# Fitting a minibinder to a (p)ppGpp synthase/HD superfamily hydrolase

Let's begin with the surface our binder covers, on a (p)ppGpp synthase/HD superfamily hydrolase from Micrococcales. It takes in a loop with exposed backbone, an acidic stretch, and helices bearing arginine and lysine. Our binder has 67 residues, forming two helices and an aspartate-rich tail.

The target sequence: MSTDQDTQRHPESQRPHPLVAAAADVAHRAHAGQVDKLAKPYIGHPAAVGAILHAQGHPAHVVAAGWLHDVVEDTDWTLSDLAAELTSTGTPDQVTGTLRLVSLLTHAHGEPRADYYLRVATDAQAVAVKAADIAHNTSPERMDALDEPTRARLTAKYRAARTALGLPAAD

The starting binder: PLTRKQRRRRKLKRLRRRVLEKYKDDPKQVAAIRKNFARLFRKLEAQPPDSEDDDLWDPYFNDDDDD

Structure prediction before any mutation:
């Protein structure tokens, strides 16, 4: 019986990596009951950020960080809680990579925004997640739901963020 | 005139009422919603009366929701 089977992995596989699937499940549970100003479930934002990163071809630990980037900031979940949930869903390096990105991306209460951006800028993958975050927050769907004073303030906020992170200006 | 905290409290109460009405037929979602708003009210009450930390509240309000 022949054993020279082709072991080439098909690149068009659509199954999410187990780490990404776990991150999505954690995000759904952590953000449960959270809504945006339109009373839509908040989970739509982490899901959109994850989808952007996936479409850009980022590795699984980065996509997972996209799903989880607001969990520590916006819920009672901790990095220790995330570590427990993600254990064995990827390699130790992948899990550690996701946790590091979430840690870098968590803005602490009272932290100057400049210090936050300097920290994010130390890691190219953290910058990629933050860029996807900004792209979703500035999408026409999100911006069209705002009144004019809020839209103007958030436009200026995200322009400053792009400058601080070395990202292209929005068009 | 109301302080920023008083205005944010009114906006948060209005949002909570709207969200609870939207999801009223889903008891698990209602429980999660009540837990989340309890957390948000705790954050609000911890802030100074005229805190300008708009970043914390941007996901939940427009600037003029009560105006």
């Amino acid at each position: 019986m022949s054993t020279d089977q082709d072991t080439q992995r098909h690149p068009e596989s659509q199954r999410p990596h187990p780490l990404v699937a776990a991150a999505a499940d954690v995000a759904h549970r952590a953000h449960a009951g959270q809504v945006d100003k339109l009373a839509k479930p908040y989970i739509g934002h982490p899901a959109a950020v994850g989808a952007i990163l996936h479409a850009q071809g980022h590795p699984a630990h980065v996509v997972a960080a996209g799903w989880l980037h607001d969990v520590v900031e916006d819920t009672d979940w901790t990095l220790s809680d995330l570590a427990a949930e993600l254990t064995s869903t990827g390699t130790p390096d992948q899990v550690t990579g996701t946790l590091r990105l979430v840690s870098l991306l968590t803005h602490a209460h009272g932290e100057p925004r400049a210090d936050y951006y300097l920290r994010v800028a130390t890691d190219a993958q953290a910058v990629a997640v933050k860029a996807a975050d900004i792209a979703h927050n500035t999408s026409p769907e999100r911006m069209d739901a705002l009144d004019e004073p809020t839209r103007a303030r958030l436009t200026a906020k995200y322009r400053a963020a792009r400058t601080a992170l070395g990202l292209p200006a929005a068009d | 005139p109301l302080t920023r905290k008083q205005r944010r409290r009114r906006k948060l109460k209005r949002l909570r009422r709207r969200v609870l009405e939207k999801y009223k037929d889903d008891p698990k979602q209602v429980a999660a919603i009540r837990k989340n708003f309890a957390r948000l009210f705790r954050k609000l009450e911890a802030q100074p009366p005229d805190s300008e930390d708009d970043d914390l509240w941007d996901p939940y309000f427009n600037d003029d929701d009560d105006d």

All structures and outcomes here are model predictions, untested by experiment. Each mutant carries swaps made in the working design, meaning the best binder so far.

## 1. R39Y/D53H/D63N

The R39Y/D53H/D63N mutant should bind far less tightly than our starting binder. Originally, binder Arg39 hydrogen-bonds to the backbone of target Asp74, and binder Asp63 pairs with target Arg153. The mutant cannot be placed reliably, so we can't tell which swap matters.

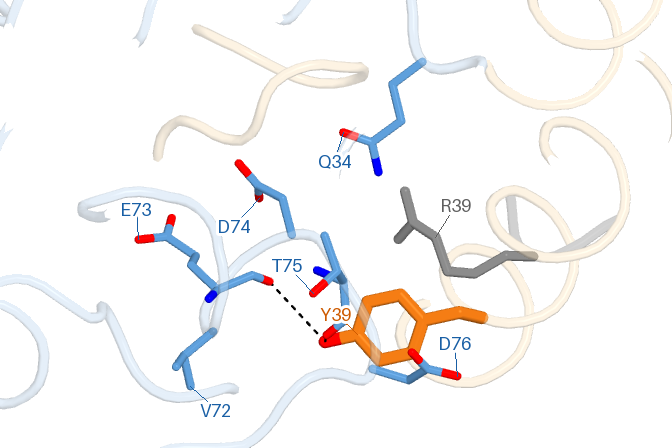
R39Y near target Asp74, Thr75 and Asp76, with the old side chain gray, the new one orange and target residues blue. In every panel, a dashed line is a polar contact in that particular model; some don't hold up in repeat predictions, and the text doesn't count them.

## 2. A32S/R42Y/D58Y

The A32S/R42Y/D58Y mutant binds much worse, the prediction says. Binder Asp58 normally forms salt bridges with target Arg153 and Lys157, which tyrosine cannot do. That is a plausible cause, but we have no trustworthy structure to check.

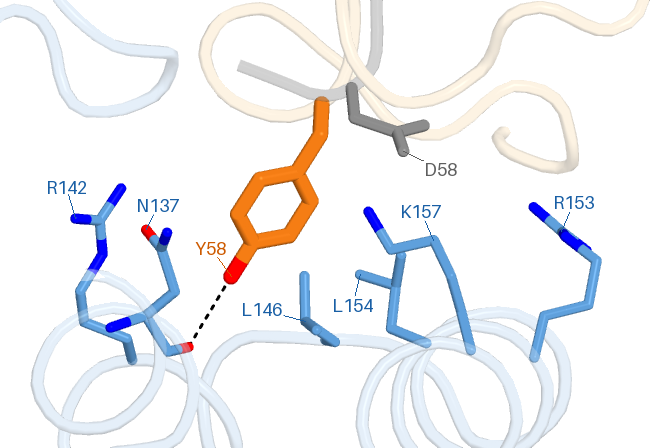
D58Y beside target Arg153, Leu154 and Lys157.

## 3. R39E/Y60T/F61I

The predicted consequence of R39E/Y60T/F61I is greatly weakened binding. No dependable complex emerges. Glutamate's side chain cannot replace binder Arg39 as a donor to the target's Asp74 backbone, and that acidic stretch may repel it.

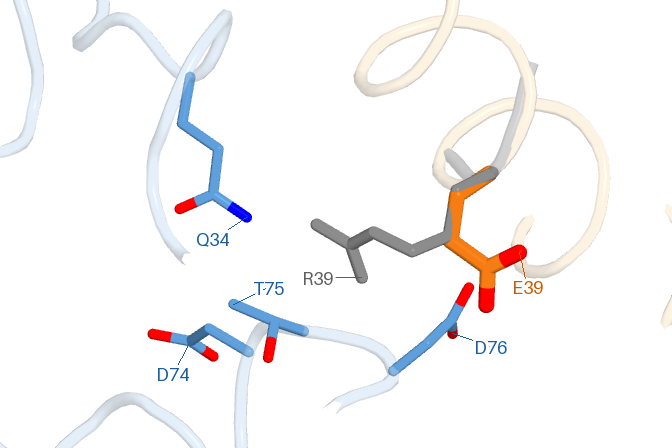
R39E, laid onto the earlier pose, near target Asp74 and Asp76.

## 4. N36Y/F37W/N62Y

A note on N36Y/F37W/N62Y: computed binding goes down sharply. Binder Asn36, Phe37 and Asn62 sit against target Gln34, Val35 and Asp147, respectively. Every replacement is bulkier, so crowding is possible, though the mutant's placement is too uncertain to say.

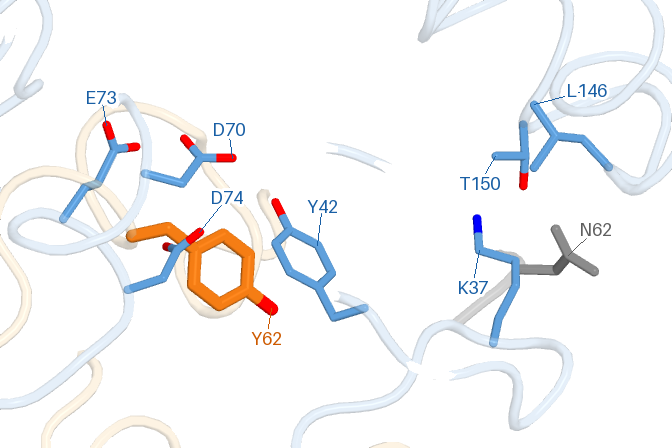
N62Y, laid onto the earlier pose, near target Lys37, Leu146 and Thr150.

## 5. K43A/D55Q/N62K

With K43A/D55Q/N62K in place, predicted binding is far weaker than for the working design. Binder Asp55 gives up the charge that pairs with target Arg113 and Lys157. We can suspect that loss, but again we get no reliable complex.

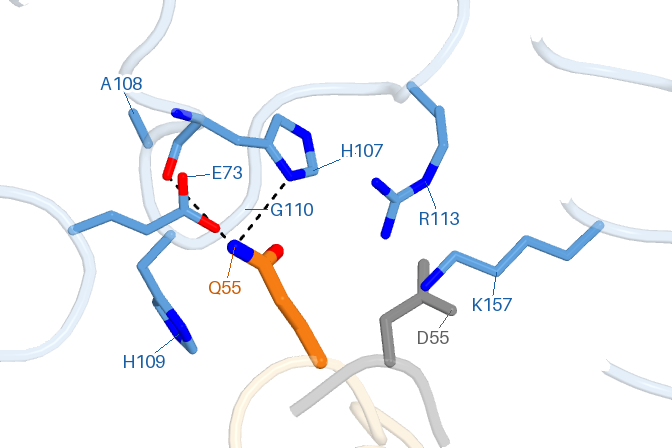
D55Q among target His107, His109, Arg113 and Lys157.

## 6. D55Q/D64A

The D55Q/D64A mutant should bind less tightly than the working design. Binder Gln55 trades aspartate's salt bridges for hydrogen bonds to target His107 and Arg113. Binder Ala64 keeps its backbone bond to target Asp147 and removes a like-charge encounter there. That relief apparently isn't enough, and binder Arg18 and Tyr23 also lose their bonds to the target backbone.

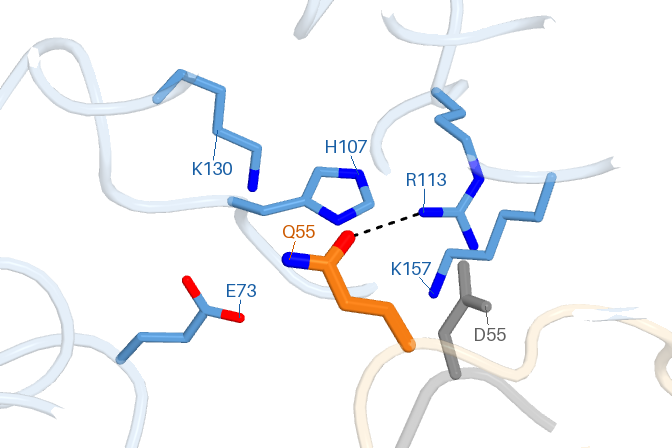
D55Q with target His107, Arg113 and Lys157.

## 7. A32S/F37Y/D55K

The A32S/F37Y/D55K mutant binds far worse, we predict. Lysine at binder position 55 would face target Arg113 and Lys157, turning attraction into repulsion. With no credible structure, that remains an inference, and we stay with the starting binder.

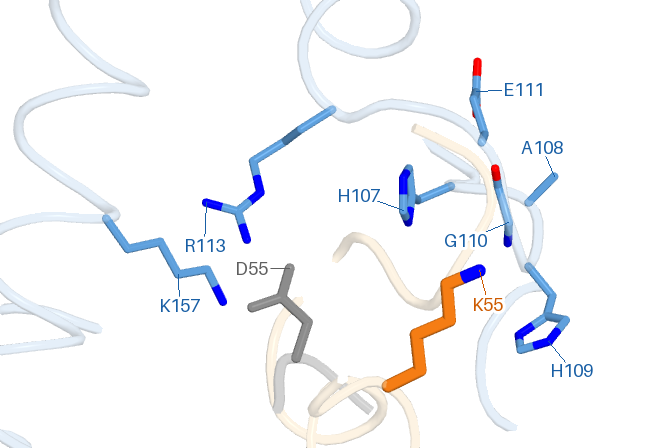
D55K, laid onto the earlier pose, near target Arg113 and Lys157.

## 8. Q29F/P59K

The expected consequence of Q29F/P59K is strengthened binding. Binder Pro59 offered a backbone hydrogen bond to target Lys37. Lysine instead forms salt bridges with target Asp70, Glu73 and Asp74, its long, positive side chain suiting that acidic cluster. Binder Phe29 rests against target Gly33, which glutamine only grazed, while binder Phe61 loses its backbone bond to target Lys37. Either swap could contribute, and both enter the working design.

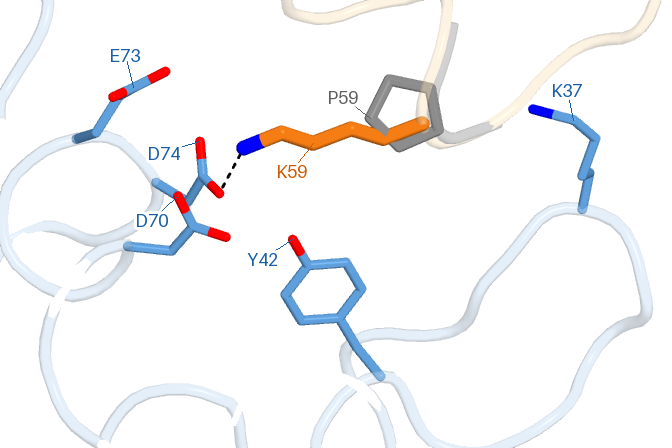
P59K with target Asp70, Glu73 and Asp74.

## 9. K22E/D55E

For K22E/D55E, note that modelled binding goes down. Binder position 22 loses its hydrogen bond to the backbone of target Ala39. Binder Glu55 is still negative, yet loses the salt bridges to target Arg113 and Lys157 and ends up near the target's acidic Glu73. Length may matter here as well as charge.

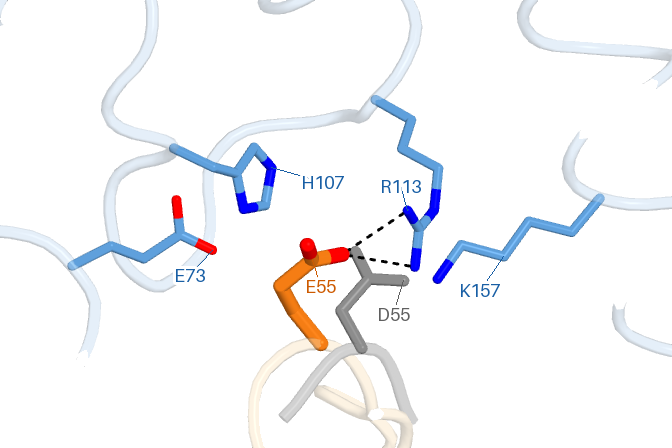
D55E with target Glu73, His107, Arg113 and Lys157.

## 10. K22F/D58S/K59R

With K22F/D58S/K59R in place, computed binding is far weaker. Binder Ser58 keeps the backbone bond to target Lys37 but cannot pair charges with target Arg153 and Lys157. Binder Arg59 bridges to target Asp70 and Asp74 but no longer Glu73, and binder Phe22 lets go of target Ala39. New contacts, including a hydrogen bond to target Tyr42, don't seem to compensate.

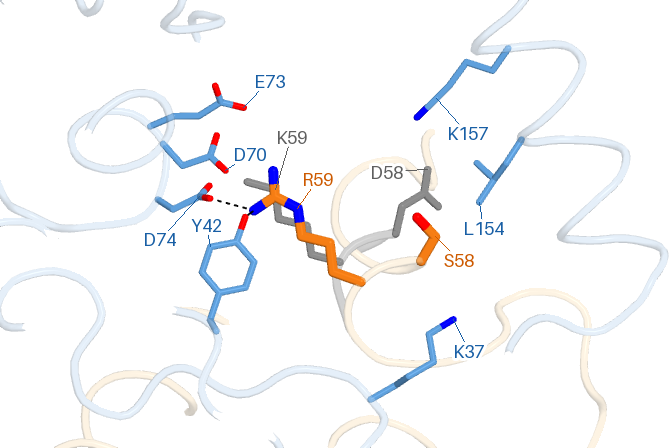
K59R and D58S with target Tyr42, Asp70, Asp74 and Lys157.

## 11. R42Q/D58W

The R42Q/D58W mutant should hold the target less tightly. Binder Trp58 lies against target Asn137 and Leu154, but aspartate's salt bridges are gone, as is the one from binder Lys59 to target Glu73. Binder Arg42 had little contact to lose. Bulk looks like a poor substitute for charge at position 58.

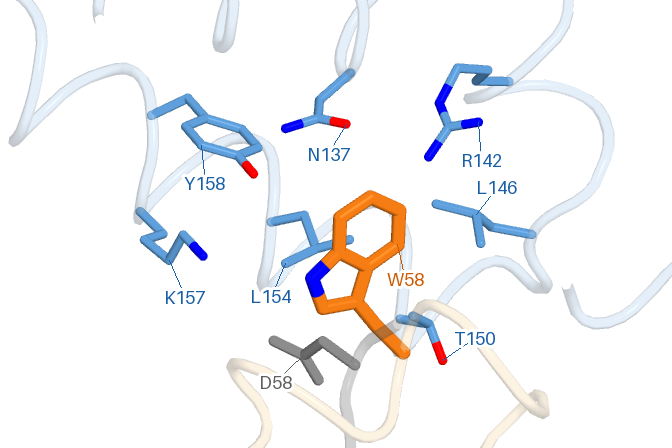
D58W among target Asn137, Leu154 and Lys157.

## 12. L56E/D63G

The L56E/D63G mutant binds about equally, by prediction. Glycine gives up binder Asp63's bonds to target Thr150 and Arg153. Meanwhile, binder Glu56 hydrogen-bonds to target His109, and binder Arg39 gains a salt bridge with target Asp76. Gains and losses may cancel, and neither swap is carried forward.

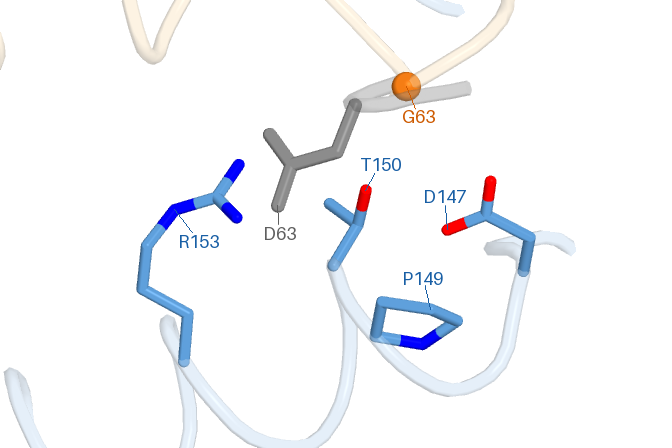
D63G near target Pro149, Thr150 and Arg153.

## 13. D54G/L56A/Y60K

The modelled consequence of D54G/L56A/Y60K is severely weakened binding. The original residues only skim the target, whereas binder Lys60 now pairs with target Asp74 and binder Ala56 meets target Glu73. But look elsewhere: binder Asp58 loses its salt bridges, and binder Asn36 its hydrogen bond to target Gln34. Those indirect losses may outweigh the local gains.

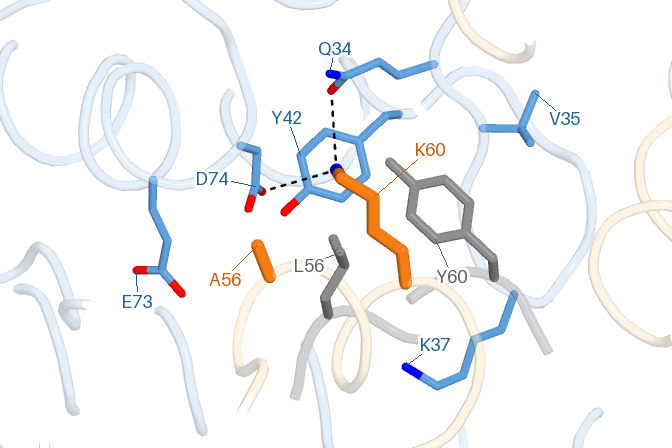
Y60K and L56A with target Tyr42, Glu73 and Asp74.

## 14. K22V/D55N/Y60R

A note on K22V/D55N/Y60R: predicted binding drops steeply. Binder Asn55 hydrogen-bonds to target Glu73 and His107 in place of aspartate's salt bridges, suggesting that similar size without charge is insufficient. However, binder Val22 also loses the bond to target Ala39, so the blame may be shared. Binder Arg60, like tyrosine, makes only glancing contact.

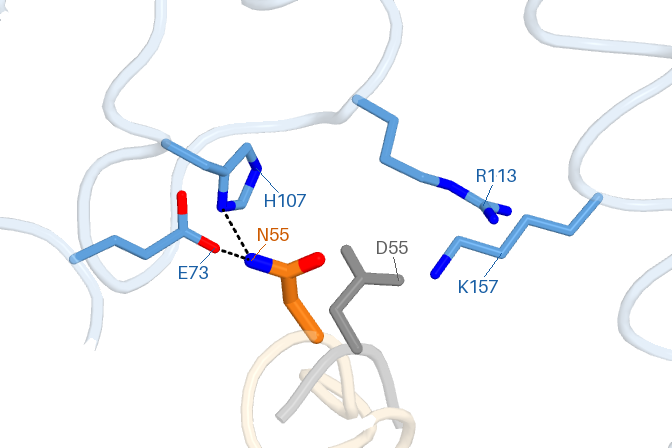
D55N with target Glu73, His107, Arg113 and Lys157.

## 15. N36D/F61L/D64S

With N36D/F61L/D64S in place, binding is expected to be stronger than for the working design. Binder Ser64 replaces a negative charge beside target Asp147 with a hydrogen bond, an appealing explanation that no mutant isolates. Binder Asp36 keeps the bond to target Gln34, binder Leu61 stays peripheral, and binder Leu15 and Asn62 gain contact with target Lys37. We carry all three swaps forward.

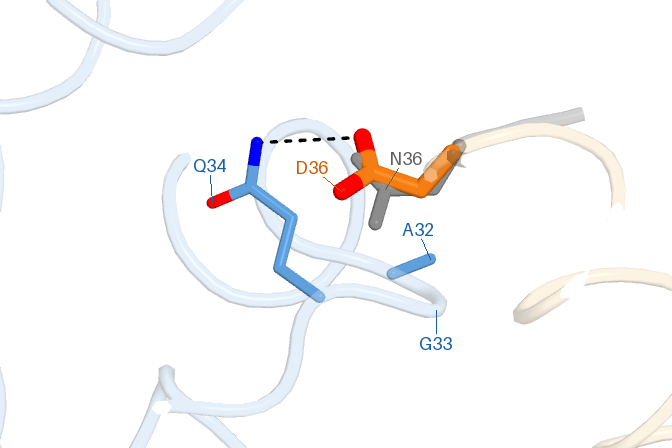
N36D beside target Ala32, Gly33 and Gln34.

## 16. Y23H/P49D/N62S

The Y23H/P49D/N62S mutant should bind less tightly than our updated working design. Binder His23 loses tyrosine's hydrogen bond to the backbone of target Ala39, and neighboring binder Lys22 lets go too. Binder Ser62 gives up asparagine's bond to target Lys37, while binder position 49 makes no lasting contact either way. A looser grip on this target loop may be the cause.

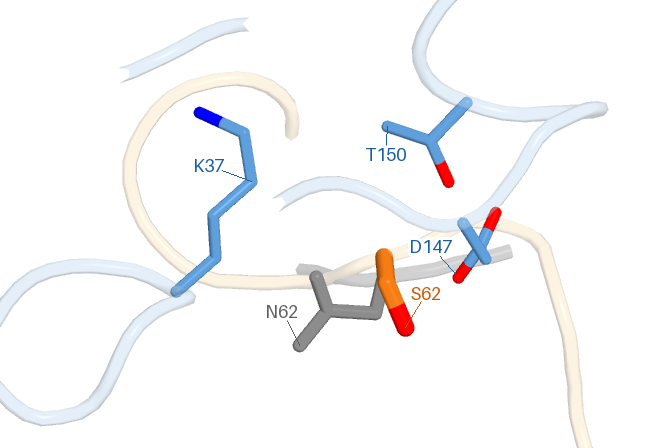
N62S near target Lys37, Asp147 and Thr150.

## 17. V19A/L56P/N62S

The V19A/L56P/N62S mutant binds better, we predict. Binder Ser62 again loses the bond to target Lys37, so that loss can be tolerated. Binder Ala19 keeps contact with target Val35 but leaves target Ala39. Binder Leu15 now meets both, and binder Arg18 bonds to the backbone of target Lys37. Perhaps the smaller alanine lets the first helix settle differently. Binder Pro56 has no persistent contact to reveal its role. All three swaps join the working design.

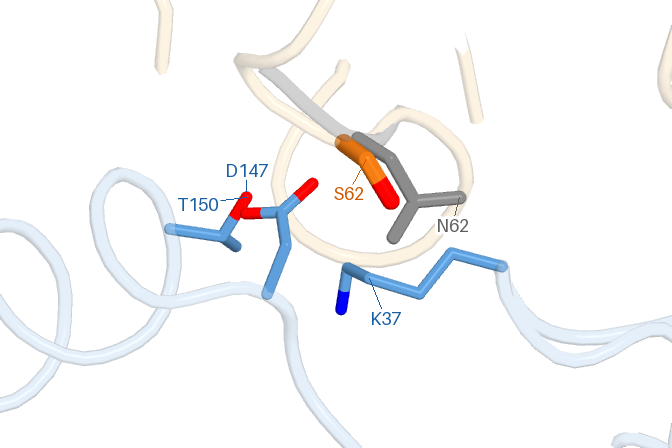
N62S with target Lys37, Asp147 and Thr150.

## 18. R39N/K59A/L61I

The computed consequence of R39N/K59A/L61I is much weaker binding. Binder Arg39 and Lys59 both held the target's acidic stretch around Asp74, while binder Leu61 only brushed target Lys37. None of the replacements keeps a stable contact, and the binder shifts on the target, plausibly because those positive anchors are gone.

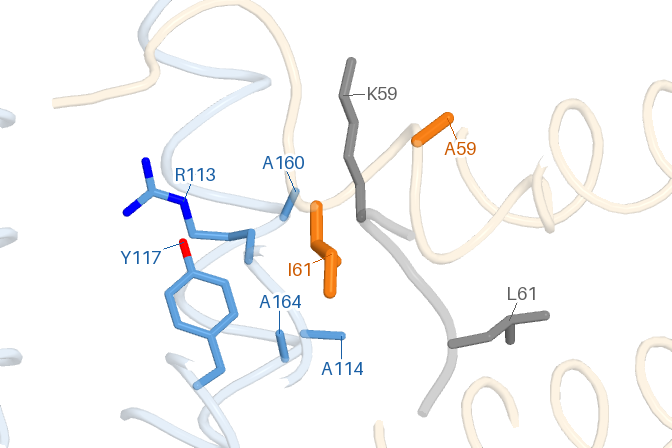
K59A and L61I, with the old binder laid onto the new pose, near target Arg113, Tyr117 and Ala160.

## What this target wants

Our best design is mutant 17, which carries V19A/Q29F/N36D/L56P/P59K/F61L/N62S/D64S and is predicted to bind far better than the start.

Its sequence: PLTRKQRRRRKLKRLRRRALEKYKDDPKFVAAIRKDFARLFRKLEAQPPDSEDDDPWDKYLSDSDDD

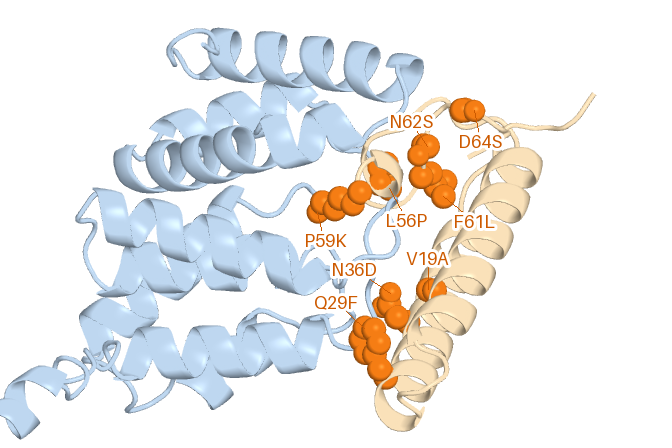
The whole final complex, target pale blue and binder pale orange, with side chains that differ from the start as orange spheres.

Because the swaps come in groups, our lessons about single positions are inferences. Above all, the predictions favor matching charge patch by patch. They favor aspartate at binder position 55, facing target Arg113 and Lys157, and at binder position 58, facing target Arg153 and Lys157. Opposite the target's acidic stretch, they favor binder Lys59 and Arg39. Beside target Asp147, a neutral hydrogen-bonding residue such as binder Ser64 seems to suit.

Along the target loop from Gly33 to Pro41, the predictions favor nonpolar contact from binder Leu15, Ala19, Phe29, Ile33 and Phe37. Binder Arg18, Lys22 and Tyr23 supply hydrogen bonds to that loop's backbone, and binder Asp36 bonds to target Gln34.

What should we avoid? The predictions argue against neutralizing, reversing or enlarging the binder's aspartates at 55 and 58, against replacing its Arg39 or Lys59, and against removing its donors at 22 and 23. Every mutant replacing binder Tyr60 also fares badly, though its light contacts don't explain why. And whenever a swap makes a new contact, check what the rest of the interface gives up.